# Fitting an antibody to a DUF2007 protein

A methionine on one of the target's helices sits among aromatic side chains from the starting antibody's heavy chain, with a light-chain loop reaching it too. The target is a DUF2007 domain-containing protein from Kangiellaceae, and the binder is an antibody Fv. Nothing here was measured: structures and outcomes alike are computed predictions.

Target: MSLVVAETYPNTMQAHIARGLLESHGINATILHEHTHSTYSFALGEVPLMVDEENYIRAKEILNEELPPDPIESFSA

Starting design: VH: QVQLQESGPGLVKPSETLSLTCTVSGFSISRYAWHWVRQAPGKGLEWLGVIYNPDFTYYNTPFTSRLTISVDTSKNQFSLKLSSVTAADTAVYYCARQRNLALDHWGQGTLVTVSS VL: EIVLTQSPDFQSVTPKEKVTITCRASQSVRNNLHWYQQKPDQSPKLLIKHASTLQSGIPSRFSGSGSGTDFTLTINSLEAEDAATYYCQQSQNNRLTFGQGTKLEIK

Backbone model:
């Protein structure tokens, strides 16, 4: 299984929230805590969230909220 | 309909614990991150901290020793406890939902006054 | 800590005029900068997310621009209901911070 970047986040707090969301949908996710000279192509100060390649499409759907919203998000302003 | 509503005592004595609850309707509390933000009278906004899922919290640095944020998913509520309060903690306290890294829904706010 | 400094602190403006509010960050926040409106005795309301994306339901007279350290909120053709205090807020690092606020008042 190859790990791929599902998304990058501006900080570790946001990456932890996103990992929790994926794991609540049964997708294992790993936050990559890299030193600044990694061979990965991440910008300095970004935090990548990694998933198994087989879960990439599902992970992107969840993170981009392509699933129908939780029914309680249906509201009138 | 989406609503966030803060509740709790409006008056707290110095050195005691300020305790507030945010009741969420229209959203599943388990699907989002939830924030507490406060505003001293006539002042700007100050972020206190965030909770996601029962076990992940992150607190603003000045509050790490005094602040606890917790969630009760069965009641769709999250709560704030701030210990050892002083007059400097007098503020309107807001709860807010995070979506797309921004705070897109806010409660109406509740004033808490710290006074002897 | 990322300090956000807004300018001006206060501005008295005439209806129908263009208003510009700036927010300067002490270090780069890339596009992780958001704008809120707070009317008297009300809670803050999200206007602009990620520097330039208009929140759903916000009038098109509001716009945002900038990246990195220098950001601008623009109100084209100010209306009376726009009298409020405006805050920028960054989500770049773990410690969210707000600007000190800009109060707009109608002449």
């Amino acid at each position: 299984m190859s790990l791929v970047v599902a998304e990058t986040y501006p900080n570790t707090m946001q990456a932890h929230i996103a990992r929790g969301l994926l794991e609540s949908h049964g997708i294992n996710a790993t936050i990559l805590h890299e030193h600044t000279h990694s061979t990965y192509s991440f910008a300095l100060g970004e935090v990548p969230l990694m998933v198994d390649e087989e879960n990439y499409i599902r992970a992107k759907e969840i993170l981009n909220e392509e699933l129908p919203p939780d029914p309680i998000e249906s509201f009138s302003a | 309909q989406v609503q966030l509503q803060e509740s709790g005592p409006g008056l707290v004595k110095p050195s005691e614990t300020l305790s507030l609850t945010c009741t969420v309707s229209g959203f599943s509390i388990s699907r989002y991150a939830w924030h507490w933000v406060r505003q001293a009278p006539g002042k700007g906004l100050e972020w206190l901290g965030v909770i996601y899922n029962p076990d992940f919290t992150y607190y603003n640095t000045p509050f790490t020793s005094r602040l606890t944020i917790s969630v009760d998913t069965s009641k769709n509520q999250f709560s704030l406890k701030l210990s050892s309060v002083t007059a400097a903690d007098t503020a309107v306290y807001y709860c807010a939902r995070q979506r797309n890294l921004a705070l897109d829904h806010w409660g109406q706010g509740t004033l808490v006054t710290v006074s002897s | 800590e990322i300090v956000l400094t807004q300018s001006p602190d206060f501005q008295s403006v005439t209806p129908k005029e263009k208003v510009t509010i700036t927010c300067r960050a002490s270090q780069s926040v890339r596009n992780n900068l958001h704008w809120y409106q707070q009317k008297p005795d009300q809670s803050p309301k999200l206007l602009i997310k990620h520097a330039s994306t208009l929140q759903s339901g916000i009038p098109s007279r509001f716009s945002g621009s900038g990246s990195g350290t220098d950001f601008t909120l623009t109100i084209n053709s100010l209306e009376a209901e726009d009298a409020a205090t405006y805050y920028c807020q960054q989500s770049q690092n773990n410690r969210l911070t707000f600007g000190q606020g800009t109060k707009l008042e109608i002449k």

That methionine is target M13, with residues numbered sequentially along each chain rather than by an antibody scheme. Each step mutates the best design so far, called the reference, and is compared with it. Mutations carry forward only when they improve on the reference.

1. Heavy-chain Y52I replaces a CDR-H2 tyrosine that lies against target I17, G20 and L21 and hydrogen-bonds to the L21 backbone. The mutation is predicted to be severely damaging. No reliable pose emerges, perhaps because a short, branched side chain cannot cover the helix as the ring does.

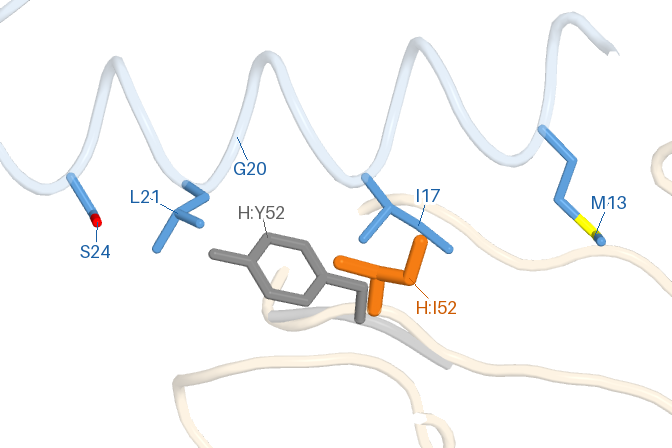
Heavy-chain Y52I laid onto the reference pose, with the old side chain gray, the new one orange, and target residues including I17, G20 and L21 blue. Dashes in these pictures mark polar contacts in a single prediction; the discussion ignores those that don't recur across predictions.

2. Heavy-chain R31Y changes a CDR-H1 arginine resting on target D70. This is predicted to be advantageous and becomes the reference. The tyrosine meets target S24 and the pose shifts: heavy-chain Y52 trades target G20 for M13, heavy-chain L101 gains target Y9, and heavy-chain W47 and F56 leave M13. The benefit may come from this reseating as much as from the ring itself.

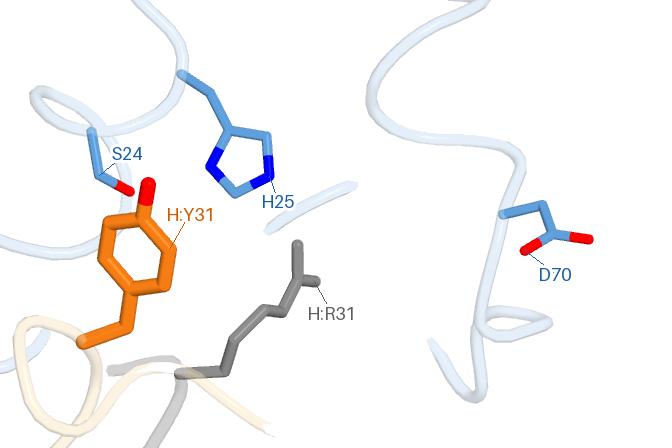
Heavy-chain R31Y with target S24, H25 and D70.

3. Light-chain N93L alters a CDR-L3 residue whose backbone hydrogen-bonds to target N11. Predicted to be advantageous, it is carried forward. The leucine only grazes N11, so the contacts do not explain the gain.

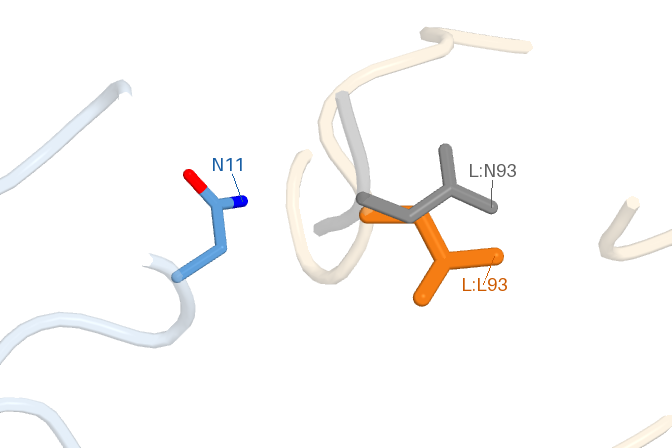
Light-chain N93L beside target N11.

4. Light-chain N94R replaces the neighboring asparagine, which hydrogen-bonds to target N11 and touches M13. The effect is predicted to be highly damaging. The antibody can no longer be placed with confidence; arginine is probably too long for this close polar contact.

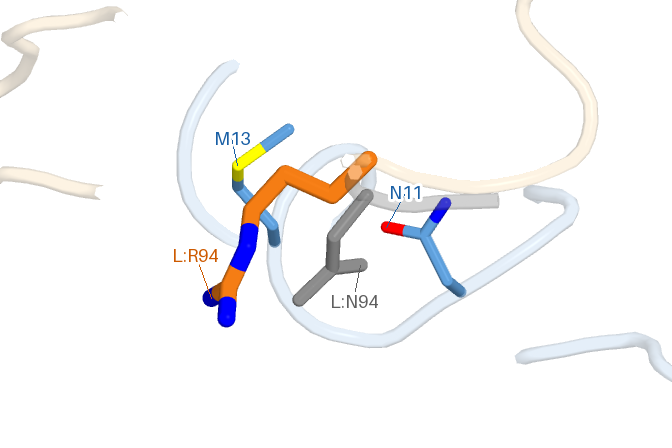
Light-chain N94R laid onto the reference pose, with target N11 and M13.

5. Heavy-chain L101Y changes a CDR-H3 leucine nestled against target Y9, P10 and Q14. Tyrosine here is predicted to be severely damaging. There is no dependable pose to inspect, but a longer, rigid side chain may overcrowd the spot.

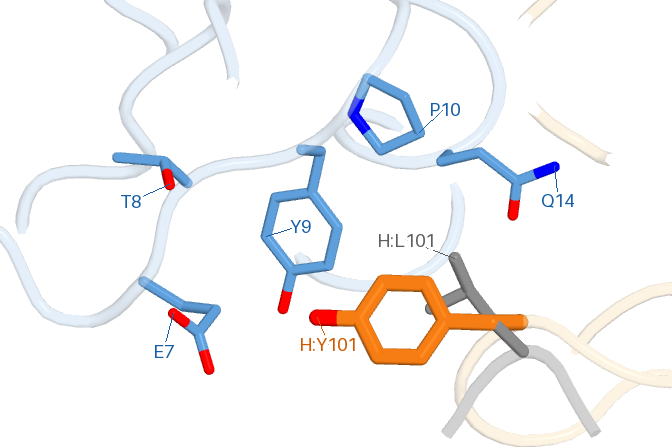
Heavy-chain L101Y with target Y9, P10 and Q14.

6. Heavy-chain A33L enlarges a CDR-H1 alanine that touches target I17. It is predicted to be very damaging. The pose becomes uncertain, suggesting that the helix leaves room for little more than a methyl group.

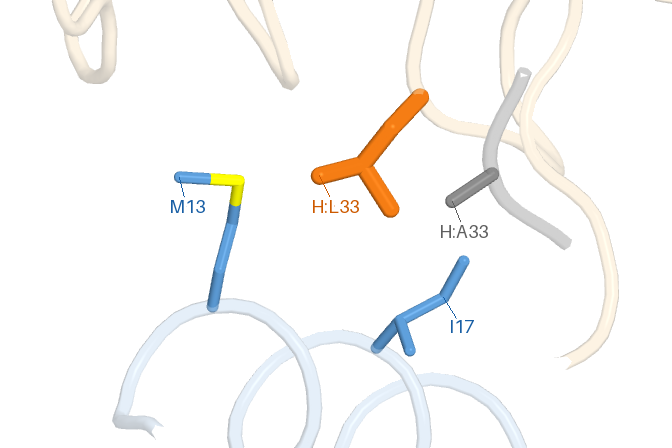
Heavy-chain A33L with target M13 and I17.

7. Heavy-chain Y52L replaces the tyrosine that now rests on target M13 and I17. The mutation is predicted to be damaging. In a shifted pose, leucine touches target I17 and G20. Heavy-chain Y31 and F56 pick up contacts, but heavy-chain V50 leaves target M13 and light-chain N94 loses its hydrogen bond to target N11. The ring apparently helps seat both chains.

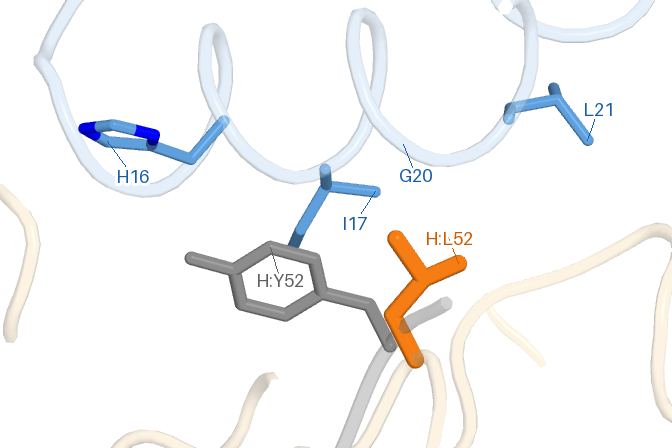
Heavy-chain Y52L with target H16, I17, G20 and L21, the reference laid onto the new pose.

8. Heavy-chain Y58E and light-chain R30K change a CDR-H2 tyrosine on target M13 and a CDR-L1 arginine salt-bridged to target E46. Together they are predicted to be severely damaging. No convincing pose remains. Putting a charge against methionine is a plausible cause, though the lysine's share cannot be separated.

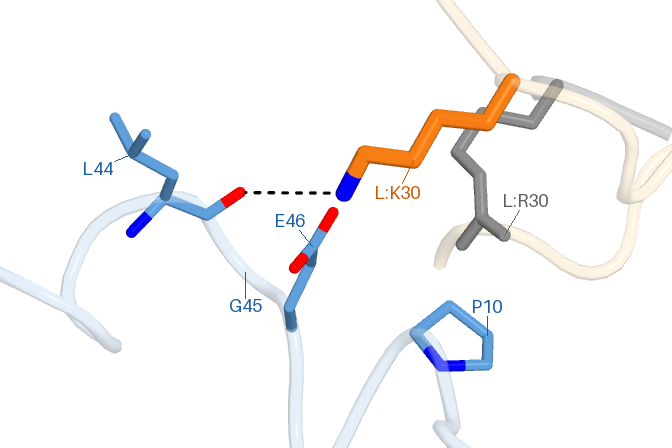
Light-chain R30K with target P10, G45 and E46.

9. Heavy-chain Y32L and R99Y come together. In CDR-H1, Y32 touches target L21 and hydrogen-bonds to the L67 backbone; in CDR-H3, R99 lies along target E65 and E66, bonding to the E65 backbone. The pair is predicted to be advantageous and joins the reference. Leucine keeps the L21 contact, while tyrosine retains the arginine's contacts and adds target L67 and a hydrogen bond to the I62 backbone. Heavy-chain N53 also gains a bond to the target H16 backbone. Fuller coverage of the target loop may help, but neither mutation can take sole credit.

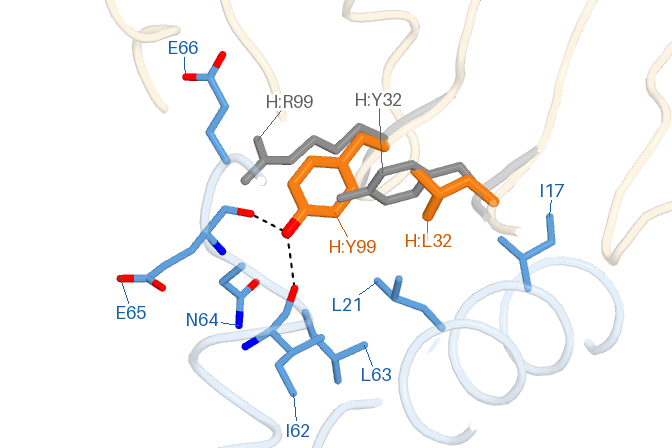
Heavy-chain Y32L and R99Y with target L21, I62, E65 and E66.

10. Heavy-chain L32V shortens the new leucine, which leans on target L21. This is predicted to be highly damaging. The complex has no trustworthy pose; valine may fall short of L21, or its branching near the backbone may disturb the loop.

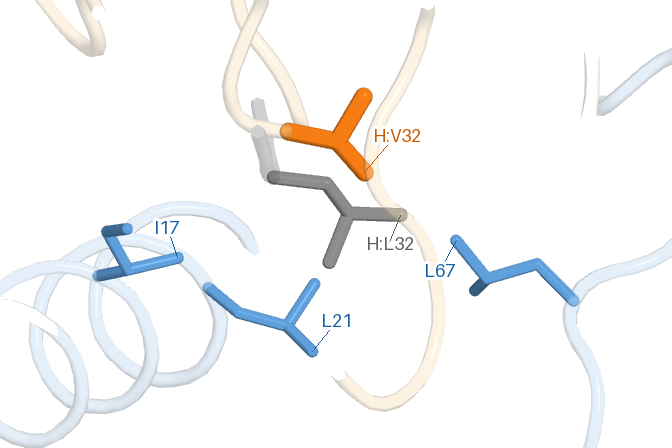
Heavy-chain L32V with target I17, L21 and L67.

11. Heavy-chain Y52Q and Y58N put amides in place of two rings on target M13, the first of which also touches I17. The combination is predicted to be severely damaging. Glutamine contacts target I17 and bonds to its backbone but leaves M13, which asparagine still touches. Despite some gains elsewhere, heavy-chain N53 and light-chain N94 lose their hydrogen bonds. Amides seem poor substitutes on this hydrophobic patch.

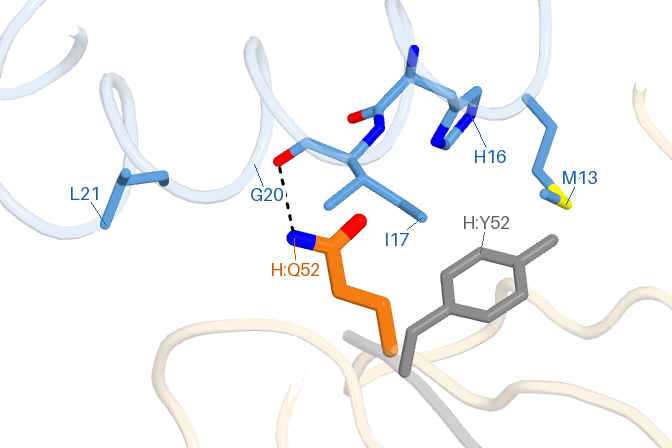
Heavy-chain Y52Q with target M13, H16 and I17.

12. Light-chain N94L swaps out the asparagine that bonds to target N11 and touches M13. Leucine is predicted to be damaging. It reaches both residues, but its side chain cannot hydrogen-bond, and other contacts slip, including heavy-chain N53's bond to target H16. Taken with step 4, this suggests a need for a group both compact and polar.

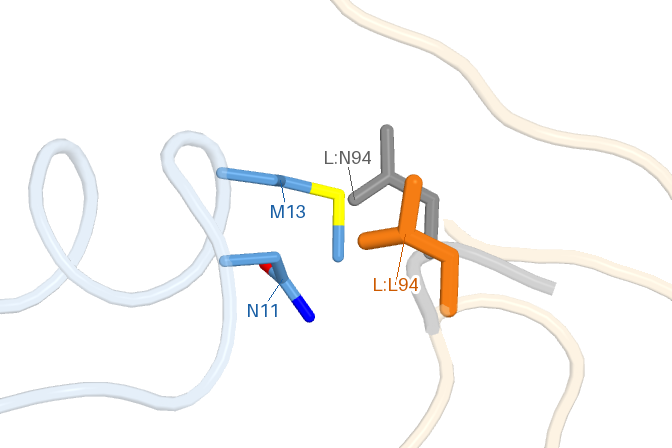
Light-chain N94L with target N11 and M13.

13. Heavy-chain Y31R returns the tyrosine on target S24 to arginine. The reversal is predicted to be damaging. Arginine forms a salt bridge with target E65, but the pose moves, separating heavy-chain L32, Y52 and N53 from target L21, M13 and H16, respectively. The new charge pair apparently does not repay those losses.

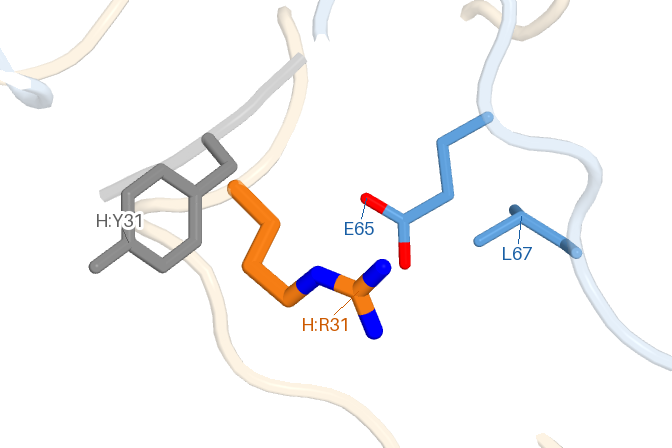
Heavy-chain Y31R with target E65 and L67, the reference laid onto the new pose.

14. Heavy-chain N100L changes a CDR-H3 asparagine that just brushes target L63 and N64. It is predicted to be damaging. Leucine makes the same faint contacts, which leaves the result unexplained.

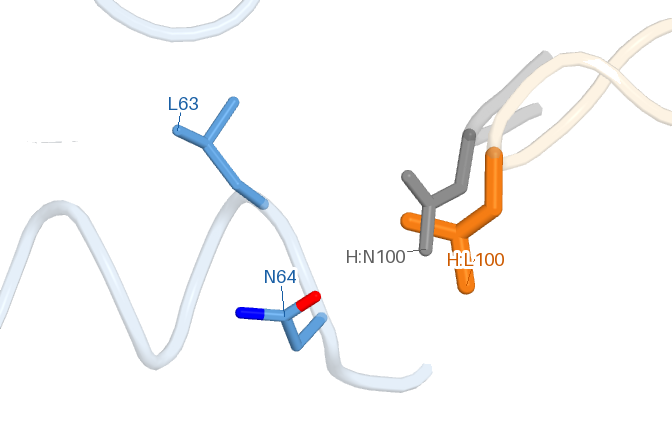
Heavy-chain N100L with target L63 and N64.

15. Heavy-chain Y52L and Y58F alter the tyrosine on target M13 and I17 and its partner on M13. The pair is predicted to be very damaging. No pose is reliable. Y52L alone costs less in step 7, hinting that the Y58 hydroxyl matters, although that step uses a different reference.

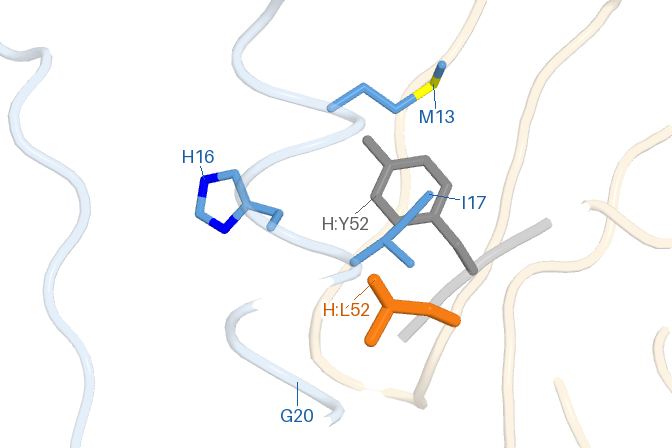
Heavy-chain Y52L with target M13, H16, I17 and G20.

16. Heavy-chain D55E and Y99R change a CDR-H2 aspartate with no consistent target contact and the tyrosine spanning target I62, E65, E66 and L67. The result is predicted to be damaging. Glutamate finds no steady partner, while arginine keeps the backbone hydrogen bonds but loses the ring's packing. That loss is the likelier cause, though it is not isolated.

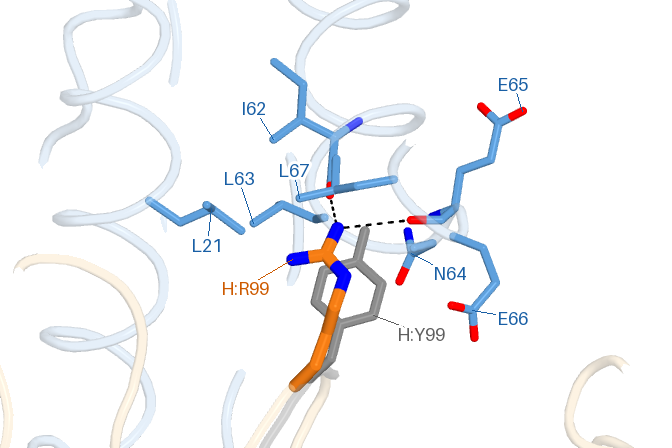
Heavy-chain Y99R with target I62, E65, E66 and L67.

17. Heavy-chain N53D and Y99R replace the CDR-H2 asparagine bonded to the target H16 backbone and the tyrosine on target I62 and E65 to L67. This pairing is predicted to be severely damaging. Arginine bonds to the I62 backbone and salt-bridges E65, but aspartate loses hold of H16. Its side chain cannot donate a hydrogen bond as asparagine's can, which may explain the larger drop than in step 16.

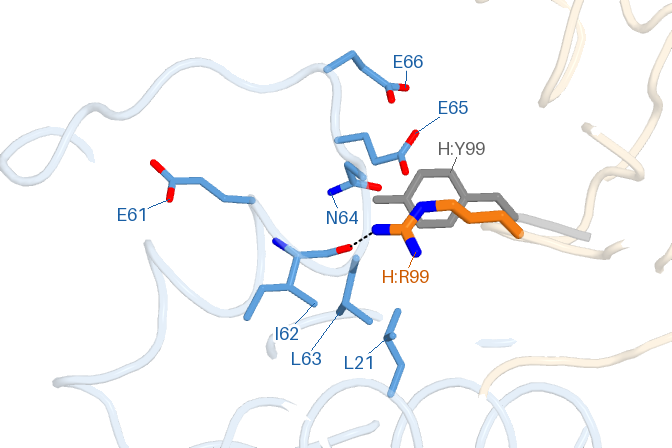
Heavy-chain Y99R with target E61, I62, E65 and E66.

The best design is the reference from step 9, carrying heavy-chain R31Y, Y32L and R99Y and light-chain N93L. It is predicted to be far better than the start, with moderate confidence in the modelled interface.

Final design: VH: QVQLQESGPGLVKPSETLSLTCTVSGFSISYLAWHWVRQAPGKGLEWLGVIYNPDFTYYNTPFTSRLTISVDTSKNQFSLKLSSVTAADTAVYYCARQYNLALDHWGQGTLVTVSS VL: EIVLTQSPDFQSVTPKEKVTITCRASQSVRNNLHWYQQKPDQSPKLLIKHASTLQSGIPSRFSGSGSGTDFTLTINSLEAEDAATYYCQQSQLNRLTFGQGTKLEIK

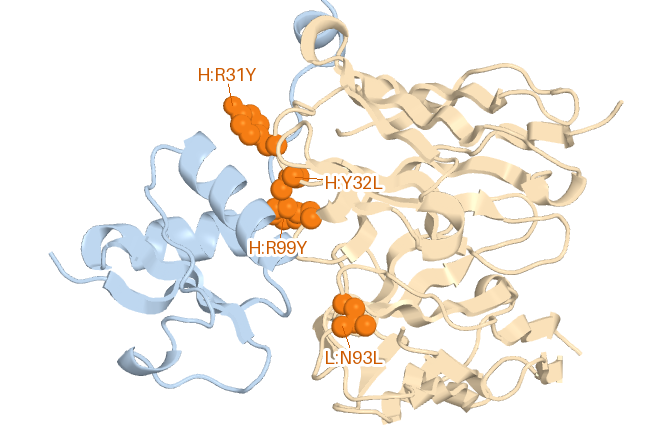
The final complex, with the target pale blue, the antibody pale orange, and side chains that differ from the start as orange spheres.

The predictions favor hydrophobic cover for target M13, I17 and L21. On the heavy chain, that means tyrosines at 52 and 58, a small alanine at 33, and leucine rather than valine at 32. They also favor heavy-chain tyrosine at 31 against target S24, leucine at 101 against target Y9, P10 and Q14, and probably tyrosine at 99 along target E65 to L67.

Compact, neutral amides suit the polar contacts: light-chain N94 for target N11 and, less certainly, heavy-chain N53 for the target H16 backbone. Light-chain L93 and heavy-chain N100 are preferred without a clear structural reason. The predictions argue against adding bulk at heavy-chain 33 or 101, removing the rings over target M13, and giving up packing for a salt bridge to target E65.